Designing a minibinder against a DUF3833 family protein

The target is a DUF3833 family protein from Pontibacterium sinense, possibly a single domain of it, with this sequence: MINSTYANEAEEFDLFSYFQGETRAWGLFEDRFGVVRRQFVVQIVGEIKAGELTLTEDFAYAGGITEQRIWRIRRTGDCDFRGLSEDIFDQAVGHRDGNTLYWRYTMKIHIGGQWWRVKFDDRMYMLPEQTLVNRARVSKLGITLGTVSLFFKKTNS

The starting binder is a 65-residue minibinder: DNKKILEFLERLLEKLDKKLEALVKKLKENGGDGEDSEEIKEEILKVIDAMLFVIMEYYYYKQNQ

Here is the predicted structure of the unmutated complex.
């Protein structure tokens, strides 16, 4: 039997408190047929200053490909957030409901002098032992391209 | 050298992007509904799948340049 503490844990997911400091994530992208196309690791450093959370994400993909994304995140209500990044069109919108954070944004991919827009609809679930799981639907023009799955743990110092 | 491969992938992506724009325009002209719209949607899916493949190949060769 699963411990009822797990099912009844009322601790709210706090994006700021969870990501402050160092976090590591492991992820994969599956296309719309369920075929794994990418696997990656992310090193995440979060710093809070003047009510703004800055997340520096350093992605490492198979084949030695690396990428960095920097988020600047502000609280806009008790359960509401906005995020900015150079890789994002306009801004990201976040909403927390209990242990779940919904995070939505449109990513800009630059190739050959052109920008390719891809929408991400993330659902992040806070689990016991500071374990965070994210599942994102990736789409273009309302058509699902695939799913990103991420597993997060806080890094011991 | 990977430069020729990258240039090819860029040109292919440009062609796929133009095809996608044309298909989306055609879908809008059909109102987004009906039997003709399903054929256009299937072609859009094929183009999007190809673009995803091209983008993934582009980054693979870019890193190995």
């Amino acid at each position: 039997m699963i411990n009822s503490t797990y099912a009844n844990e009322a601790e709210e997911f706090d994006l700021f408190s969870y990501f402050q400091g160092e976090t590591r994530a492991w992820g994969l992208f599956e296309d719309r047929f369920g075929v794994v196309r990418r696997q990656f690791v992310v090193q995440i450093v979060g710093e809070i200053k003047a009510g703004e959370l800055t997340l520096t994400e350093d992605f490492a993909y198979a084949g030695g490909i690396t990428e960095q994304r920097i988020w600047r995140i502000r609280r806009t209500g008790d359960c509401d957030f906005r995020g900015l990044s150079e890789d994002i069109f306009d801004q990201a919108v976040g909403h927390r409901d209990g242990n779940t954070l919904y995070w939505r944004y449109t990513m800009k991919i630059h190739i050959g002098g052109q920008w390719w827009r891809v929408k991400f609809d993330d659902r992040m679930y806070m689990l016991p032992e500071q374990t965070l799981v994210n599942r994102a639907r990736v789409s273009k023009l309302g058509i699902t391209l695939g799913t990103v799955s991420l597993f997060f743990k806080k890094t011991n110092s | 050298d990977n430069k020729k491969i990258l240039e090819f992938l860029e040109r292919l992506l440009e062609k796929l992007d133009k095809k996608l724009e044309a298909l989306v325009k055609k879908l809008k002209e059909n109102g987004g509904d009906g039997e003709d719209s399903e054929e256009i949607k299937e072609e859009i899916l094929k183009v999007i799948d190809a673009m995803l493949f091209v983008i993934m190949e582009y980054y693979y060769y870019k890193q190995n340049q």

All structures and binding effects here are predicted by a model, and experiments might show otherwise.

What does F53Y do in the binder's second helix? The starting design has no reliable placement on the target, so Phe53 has no known partner. Predicted affinity is essentially unchanged, and the start remains the running best. Tyr53 makes no consistent contact with the target, which probably leaves its added hydroxyl with little to do.

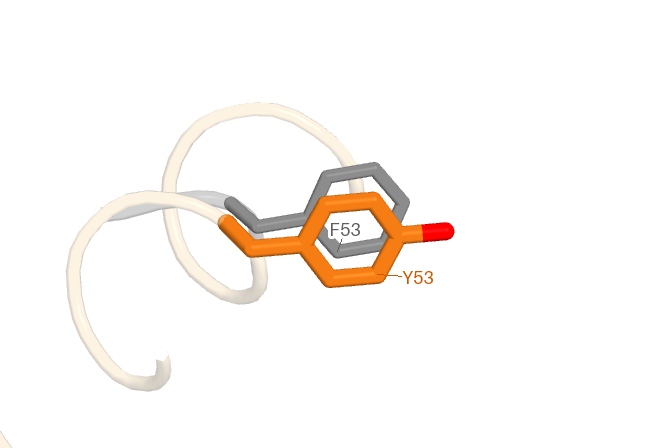
F53Y, with the old side chain in gray and the new one in orange; target residues, blue in these close-ups, are too distant to appear here. The close-ups each come from a single predicted structure, whose polar contacts are dashed; a bond that most other predictions lack is treated as absent in the text.

How does the design respond to I55V, in the same helix? The partners of Ile55 are likewise unknown. Predicted affinity rises, and this becomes the running best. The binder now has a defined position, with Val55 resting against the target's Trp116. Valine is still branched and hydrophobic but one carbon smaller, which may let the helix sit closer to the indole ring.

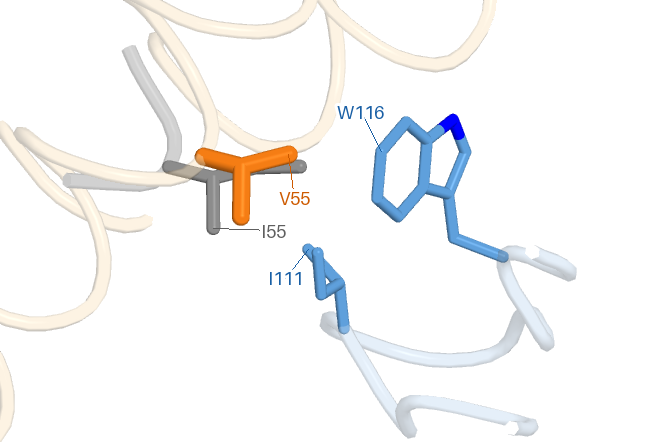
I55V with target residues Ile111 and Trp116.

What happens with D49V? The binder's Asp49 forms a salt bridge with the target's Arg32 and lies against Phe33 in the same loop. The predicted effect is negative, so the edit is dropped. The model can no longer place the binder with confidence. Valine cannot pair with arginine, and the lost charge is a likely cause.

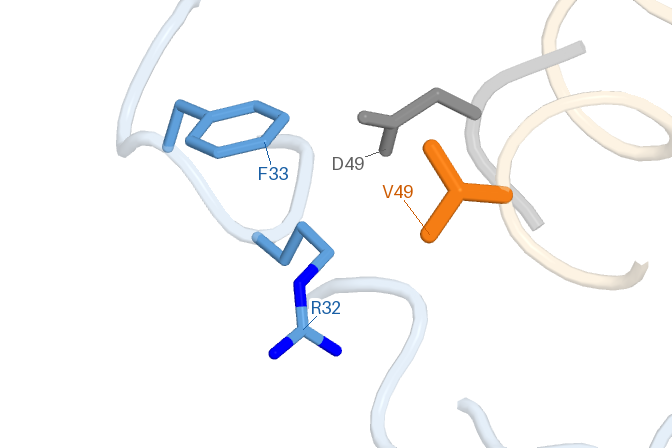
D49V with target residues Arg32 and Phe33.

And D17G, in the first helix? The binder's Asp17 hydrogen-bonds to the target's Trp116 and forms a salt bridge with its Lys140. Predicted affinity falls sharply, and Asp17 stays. No dependable binding arrangement emerges. Glycine has no side chain to make either interaction, and its flexibility may also weaken the helix.

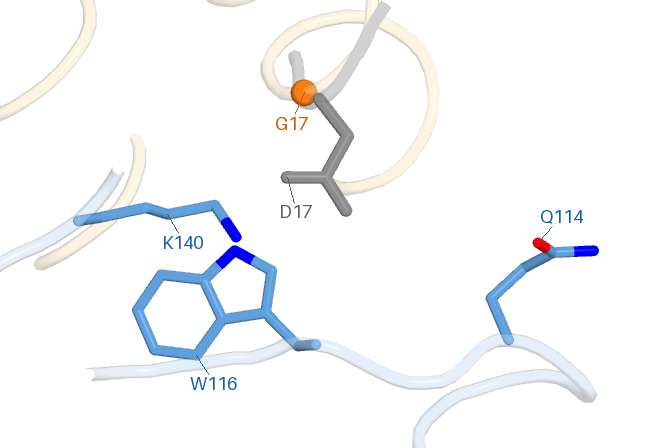
D17G with target residues Gln114, Trp116 and Lys140.

What about D17Q, which puts an amide where the carboxylate meets the target's Trp116 and Lys140? Predicted affinity decreases, though less than with glycine, and the running best stands. Gln17 only grazes the target's Gln114. Farther away, the binder's Ile44 loses the target's Ile143, and its Ile48 loses Lys140. Taken together, the two rounds suggest that a short acidic side chain helps hold this side of the binder in place, and that polarity alone is not enough.

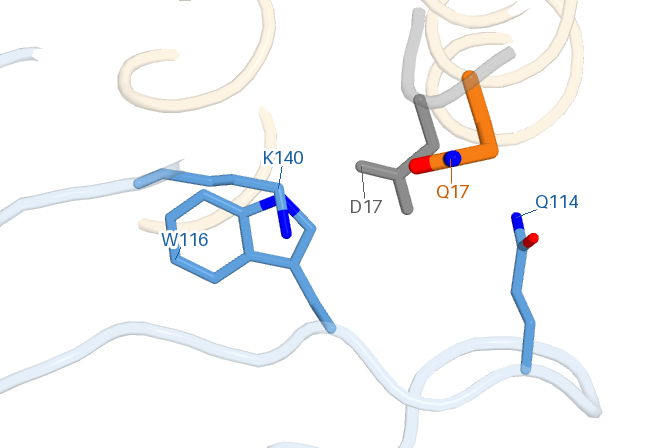
D17Q with target residues Gln114, Trp116 and Lys140.

How does M51R fare, given that the binder's Met51 lies against the target's Trp116? It is computed to be strongly unfavorable and is discarded. The binder's position becomes uncertain. Arginine can stack on tryptophan, but here it would bring a bulky positive group near the target's Lys140, so repulsion or crowding may be responsible.

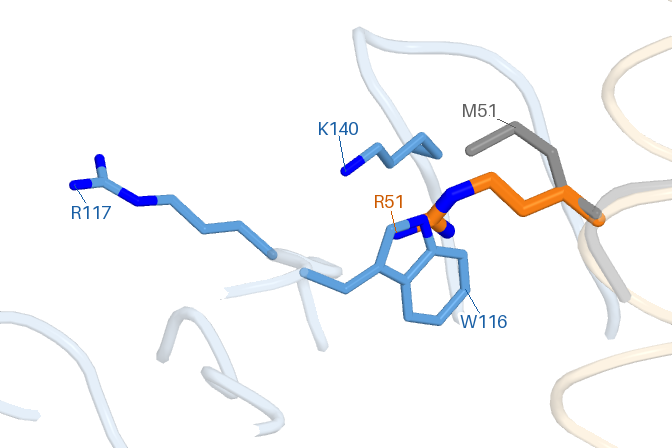
M51R, laid onto the earlier design's pose, with target residues Trp116, Arg117 and Lys140.

What does D49E do where the binder's Asp49 meets the target's Arg32 and Phe33? Predicted affinity is much lower, and Asp49 is retained. The model again finds no convincing placement. Glutamate keeps the charge yet fares worse than valine, so charge cannot be the whole explanation. The site seems to need aspartate's short reach too, with the extra methylene perhaps crowding the loop.

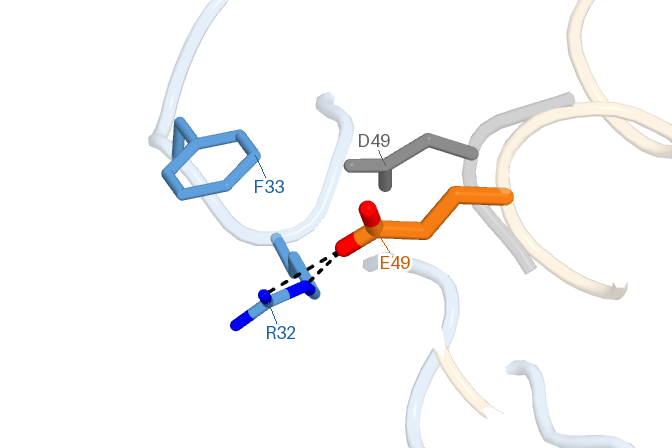
D49E with target residues Arg32 and Phe33.

What follows from I48N? The binder's Ile48 nestles against the target's Lys140, Ile143 and Leu145. The predicted effect is strongly negative, so the edit goes no further. The complex loses its defined arrangement. Those target residues offer a largely hydrocarbon surface, including the stem of the lysine, where an amide would probably shed water without finding hydrogen bonds to replace it.

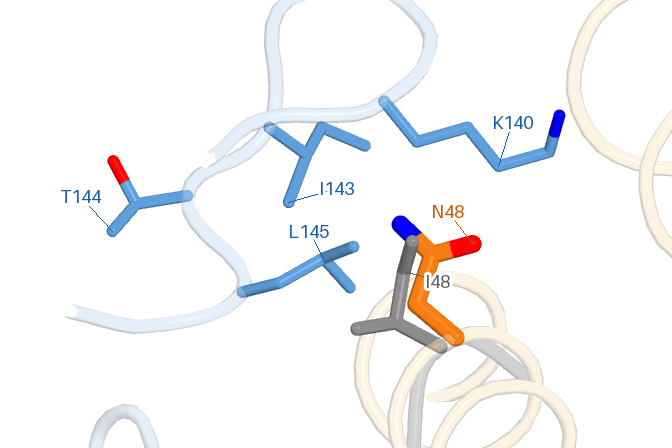
I48N with target residues Lys140, Ile143, Thr144 and Leu145.

What is the effect of E21K, a charge reversal at a first-helix position with no lasting target contact? Predicted affinity falls, and Glu21 stays. Lys21 has no lasting contact either, so the contacts do not explain the result. Longer-range repulsion from the target's basic residues is one possibility.

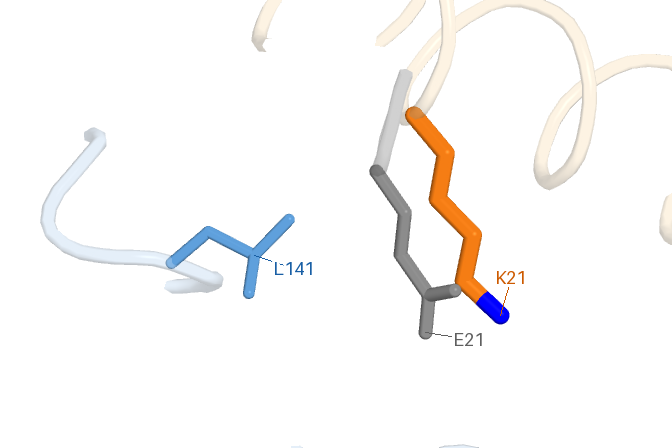
E21K with target residue Leu141.

How does the pair I48L/Y59Q perform? The binder's Ile48 touches the target's Lys140, Ile143 and Leu145, while its Tyr59 rests on the target's Ile109. Predicted affinity increases, and both edits join I55V in the running best. Leu48 keeps the same partners, whereas Gln59 only brushes Ile109. Elsewhere, the binder's Tyr60 gains the target's Ile65 and its Ile44 loses Ile143. Leucine preserves the hydrophobic character that asparagine lacked, and the smaller glutamine may let the helix end shift, but neither edit can be credited alone.

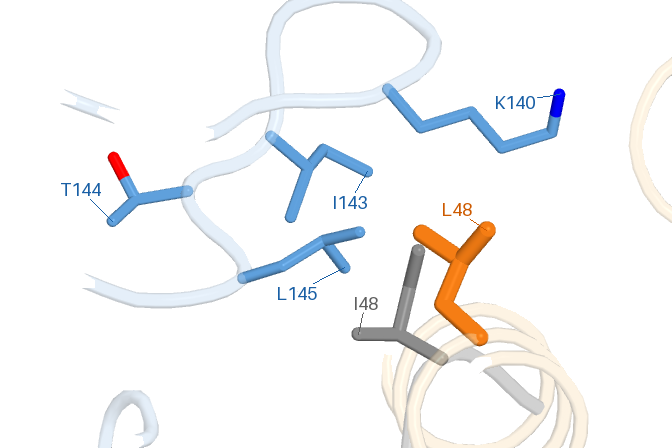
I48L with target residues Lys140, Ile143, Thr144 and Leu145.

What comes of M56N? The binder's Met56 lies across the target's Phe29, Arg37 and Arg38, with a backbone hydrogen bond to Arg38. Predicted affinity drops steeply, and methionine is kept. Asn56 is left with only a faint touch on Arg38. It is probably too short and too polar to cover the aromatic ring and the arginine stems as methionine does.

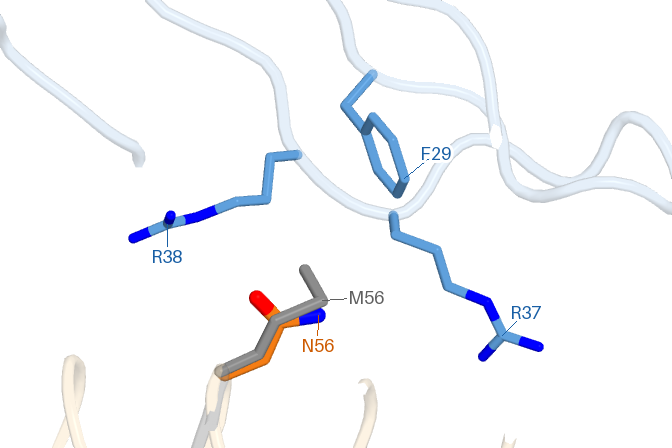
M56N with target residues Phe29, Arg37 and Arg38.

What does Y60F change, with the binder's Tyr60 resting on the target's Ile65? Predicted affinity holds about level, and the running best keeps tyrosine. Phe60 meets Ile65 too, which suggests that the ring supplies the contact and the hydroxyl adds little.

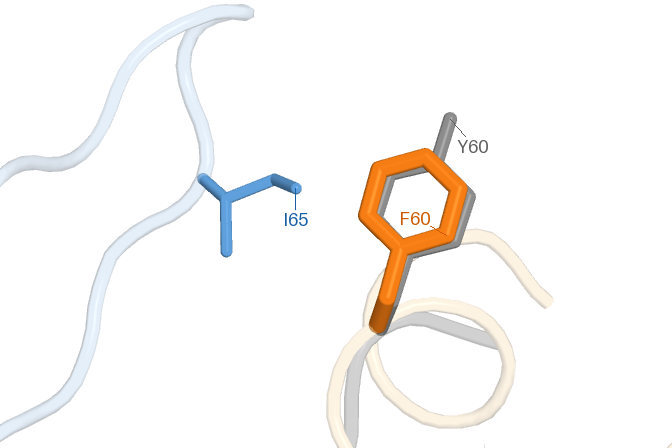
Y60F with target residue Ile65.

How does L13H play out? The binder's Leu13 sits against the target's Ile111 and Gln114. The predicted effect is neutral, so Leu13 remains. His13 keeps Ile111 and trades Gln114 for Trp116. The binder's Leu45 also gains the target's Ile143 and its Gln59 settles onto Ile109, while its Val55 loses Ile111. These gains and losses may roughly cancel.

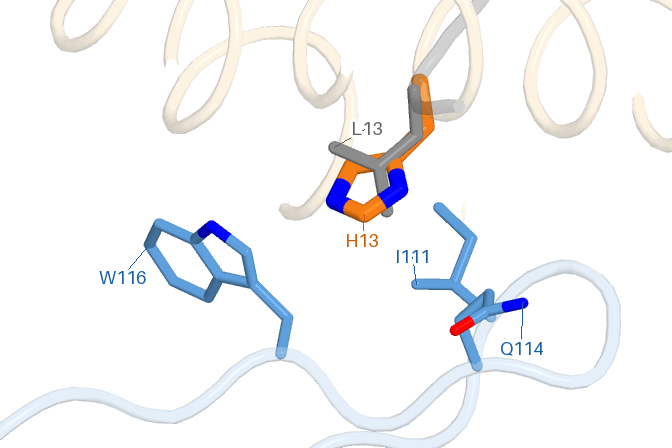
L13H with target residues Ile111, Gln114 and Trp116.

What happens when M51Q replaces the binder's methionine beside the target's Trp116? Predicted affinity is higher, and the edit is carried forward. Gln51 still lies against Trp116 and now hydrogen-bonds to it as well. The binder's Glu10 also gains a backbone hydrogen bond with the target's Gln114, and its Tyr58 bonds to the backbone of the target's Gly112. Glutamine has about methionine's reach and adds a polar tip without arginine's charge or bulk, which could explain why the two replacements differ.

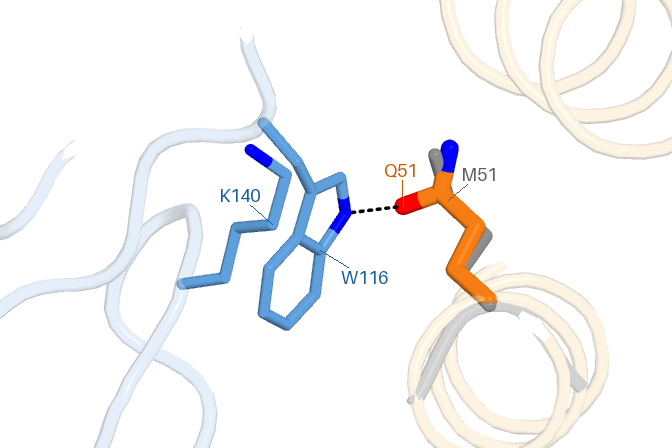
M51Q with target residues Trp116 and Lys140.

What is the result of L13K/Y58T? The binder's Leu13 contacts the target's Ile111 and Gln114, and its Tyr58 leans on Ile111 while hydrogen-bonding to the Gly112 backbone. The pair is computed to be highly unfavorable, and neither edit is kept. The binder has no trustworthy placement. Lysine brings a charge to a hydrophobic contact, and threonine is probably too short to do tyrosine's work. Either or both could account for the loss.

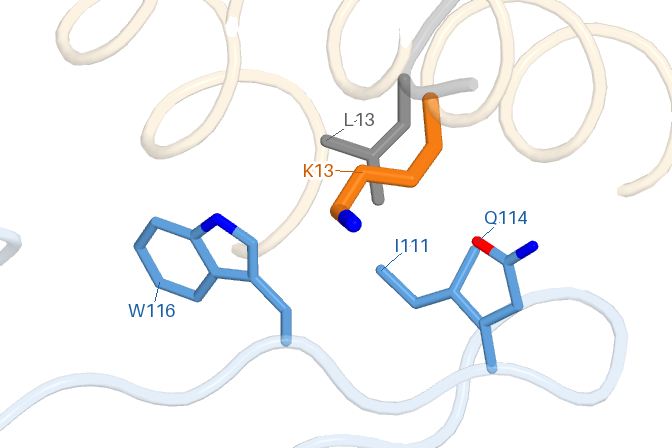
L13K with target residues Ile111, Gln114 and Trp116.

And L45T, where the binder's Leu45 lies against the target's Arg32? The predicted effect is positive, and Thr45 enters the running best. It keeps Arg32 and also touches the target's Ile143. The binder's Asp49 now packs against Arg32 in addition to their salt bridge, and its Leu52 gains the target's Trp116. A smaller, partly polar side chain may suit the space beside the arginine and let the helix seat more closely.

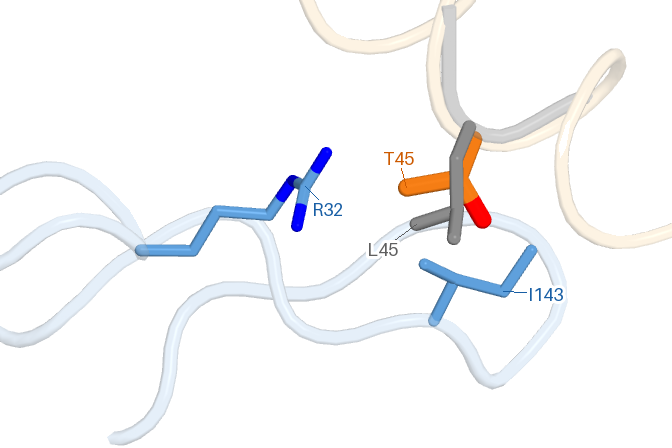
L45T with target residues Arg32 and Ile143.

What does M56E do where the binder's Met56 covers the target's Phe29, Arg37 and Arg38? Predicted affinity is lower, so Met56 stays. Glu56 makes only glancing contact with Phe29 and Arg38, and no salt bridge appears despite the nearby arginines. Its length or charge may explain why it costs less than asparagine did, but both results point to a patch that prefers a long nonpolar side chain.

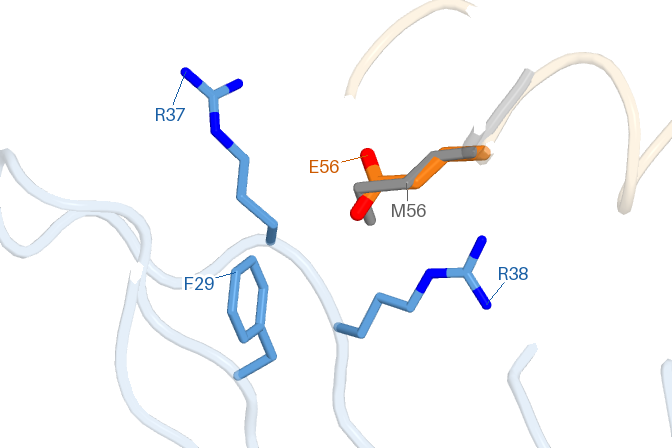
M56E with target residues Phe29, Arg37 and Arg38.

How does the combination Q51R/Y60L fare? The binder's Gln51 packs against and hydrogen-bonds to the target's Trp116, and its Tyr60 touches the target's Ile65. Predicted affinity decreases greatly, and the running best is unchanged. The model cannot settle on a bound position. Arg51 is the likelier cause, since it had a similar effect alone in an earlier round, and that leaves the worth of Leu60 unknown.

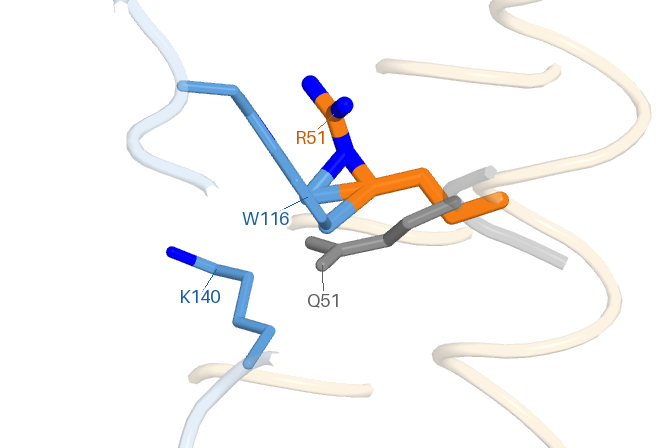
Q51R with target residues Trp116 and Lys140.

What is the effect of L13F, where the binder's Leu13 meets the target's Ile111 and Gln114? Predicted affinity stays about the same, and leucine is retained. Phe13 keeps those partners and adds Trp116, but the binder's Val55 loses the target's Ile111 and its Tyr58 loses the hydrogen bond to Gly112. As with histidine, a ring here seems to gain contact at its neighbors' expense.

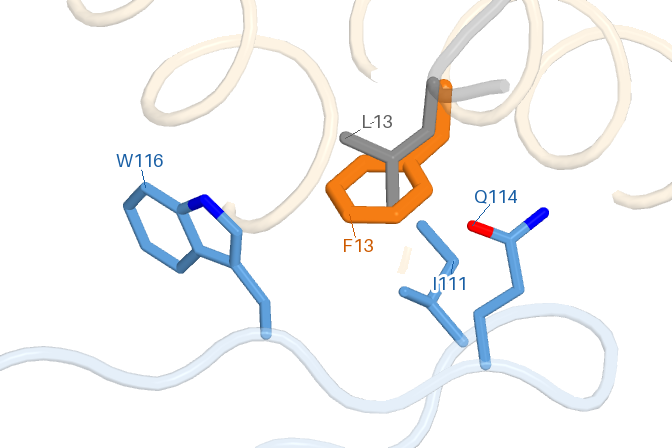
L13F with target residues Ile111, Gln114 and Trp116.

The best design overall carries L45T/I48L/M51Q/I55V/Y59Q. Its predicted affinity is far higher than that of the start, and its interface is modelled with confidence. Its sequence is: DNKKILEFLERLLEKLDKKLEALVKKLKENGGDGEDSEEIKEEITKVLDAQLFVVMEYQYYKQNQ

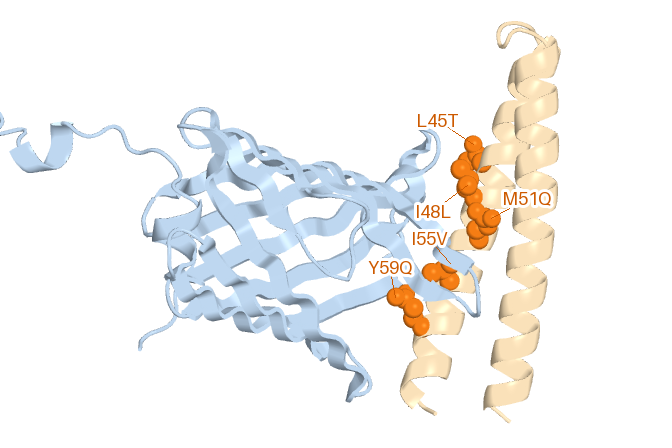
The final complex, with the target in pale blue, the binder in pale orange and the side chains that differ from the start as orange spheres.

The predictions favor a binder whose second helix lays a mostly hydrophobic face across the target's strands. On that face, Leu48 covers the target's Lys140, Ile143 and Leu145, Leu52 meets Phe29 and Trp116, and the compact Val55 fits against Ile109, Ile111 and Trp116. The binder's Met56 supplies a long nonpolar chain for the target's Phe29, Arg37 and Arg38.

Polar groups are favored at specific binder positions: a short acid at 49 and a small threonine at 45 beside the target's Arg32, and a neutral amide at 51 for its Trp116. Aspartate is also preferred at binder position 17, although its early bonds are not among the final model's steady contacts. The binder's Tyr58 links to the target's Ile111 and Gly112, but was never changed alone. There is more freedom at binder position 13, which accepts leucine, histidine or phenylalanine, and at 53 and 60, where phenylalanine and tyrosine perform alike.

The binder changes to avoid, according to the predictions, are asparagine at 48, asparagine or glutamate at 56, arginine at 51, lysine at 21, the pair L13K/Y58T, and replacing the aspartate at 17 or 49, where in the latter case even glutamate is a poor substitute.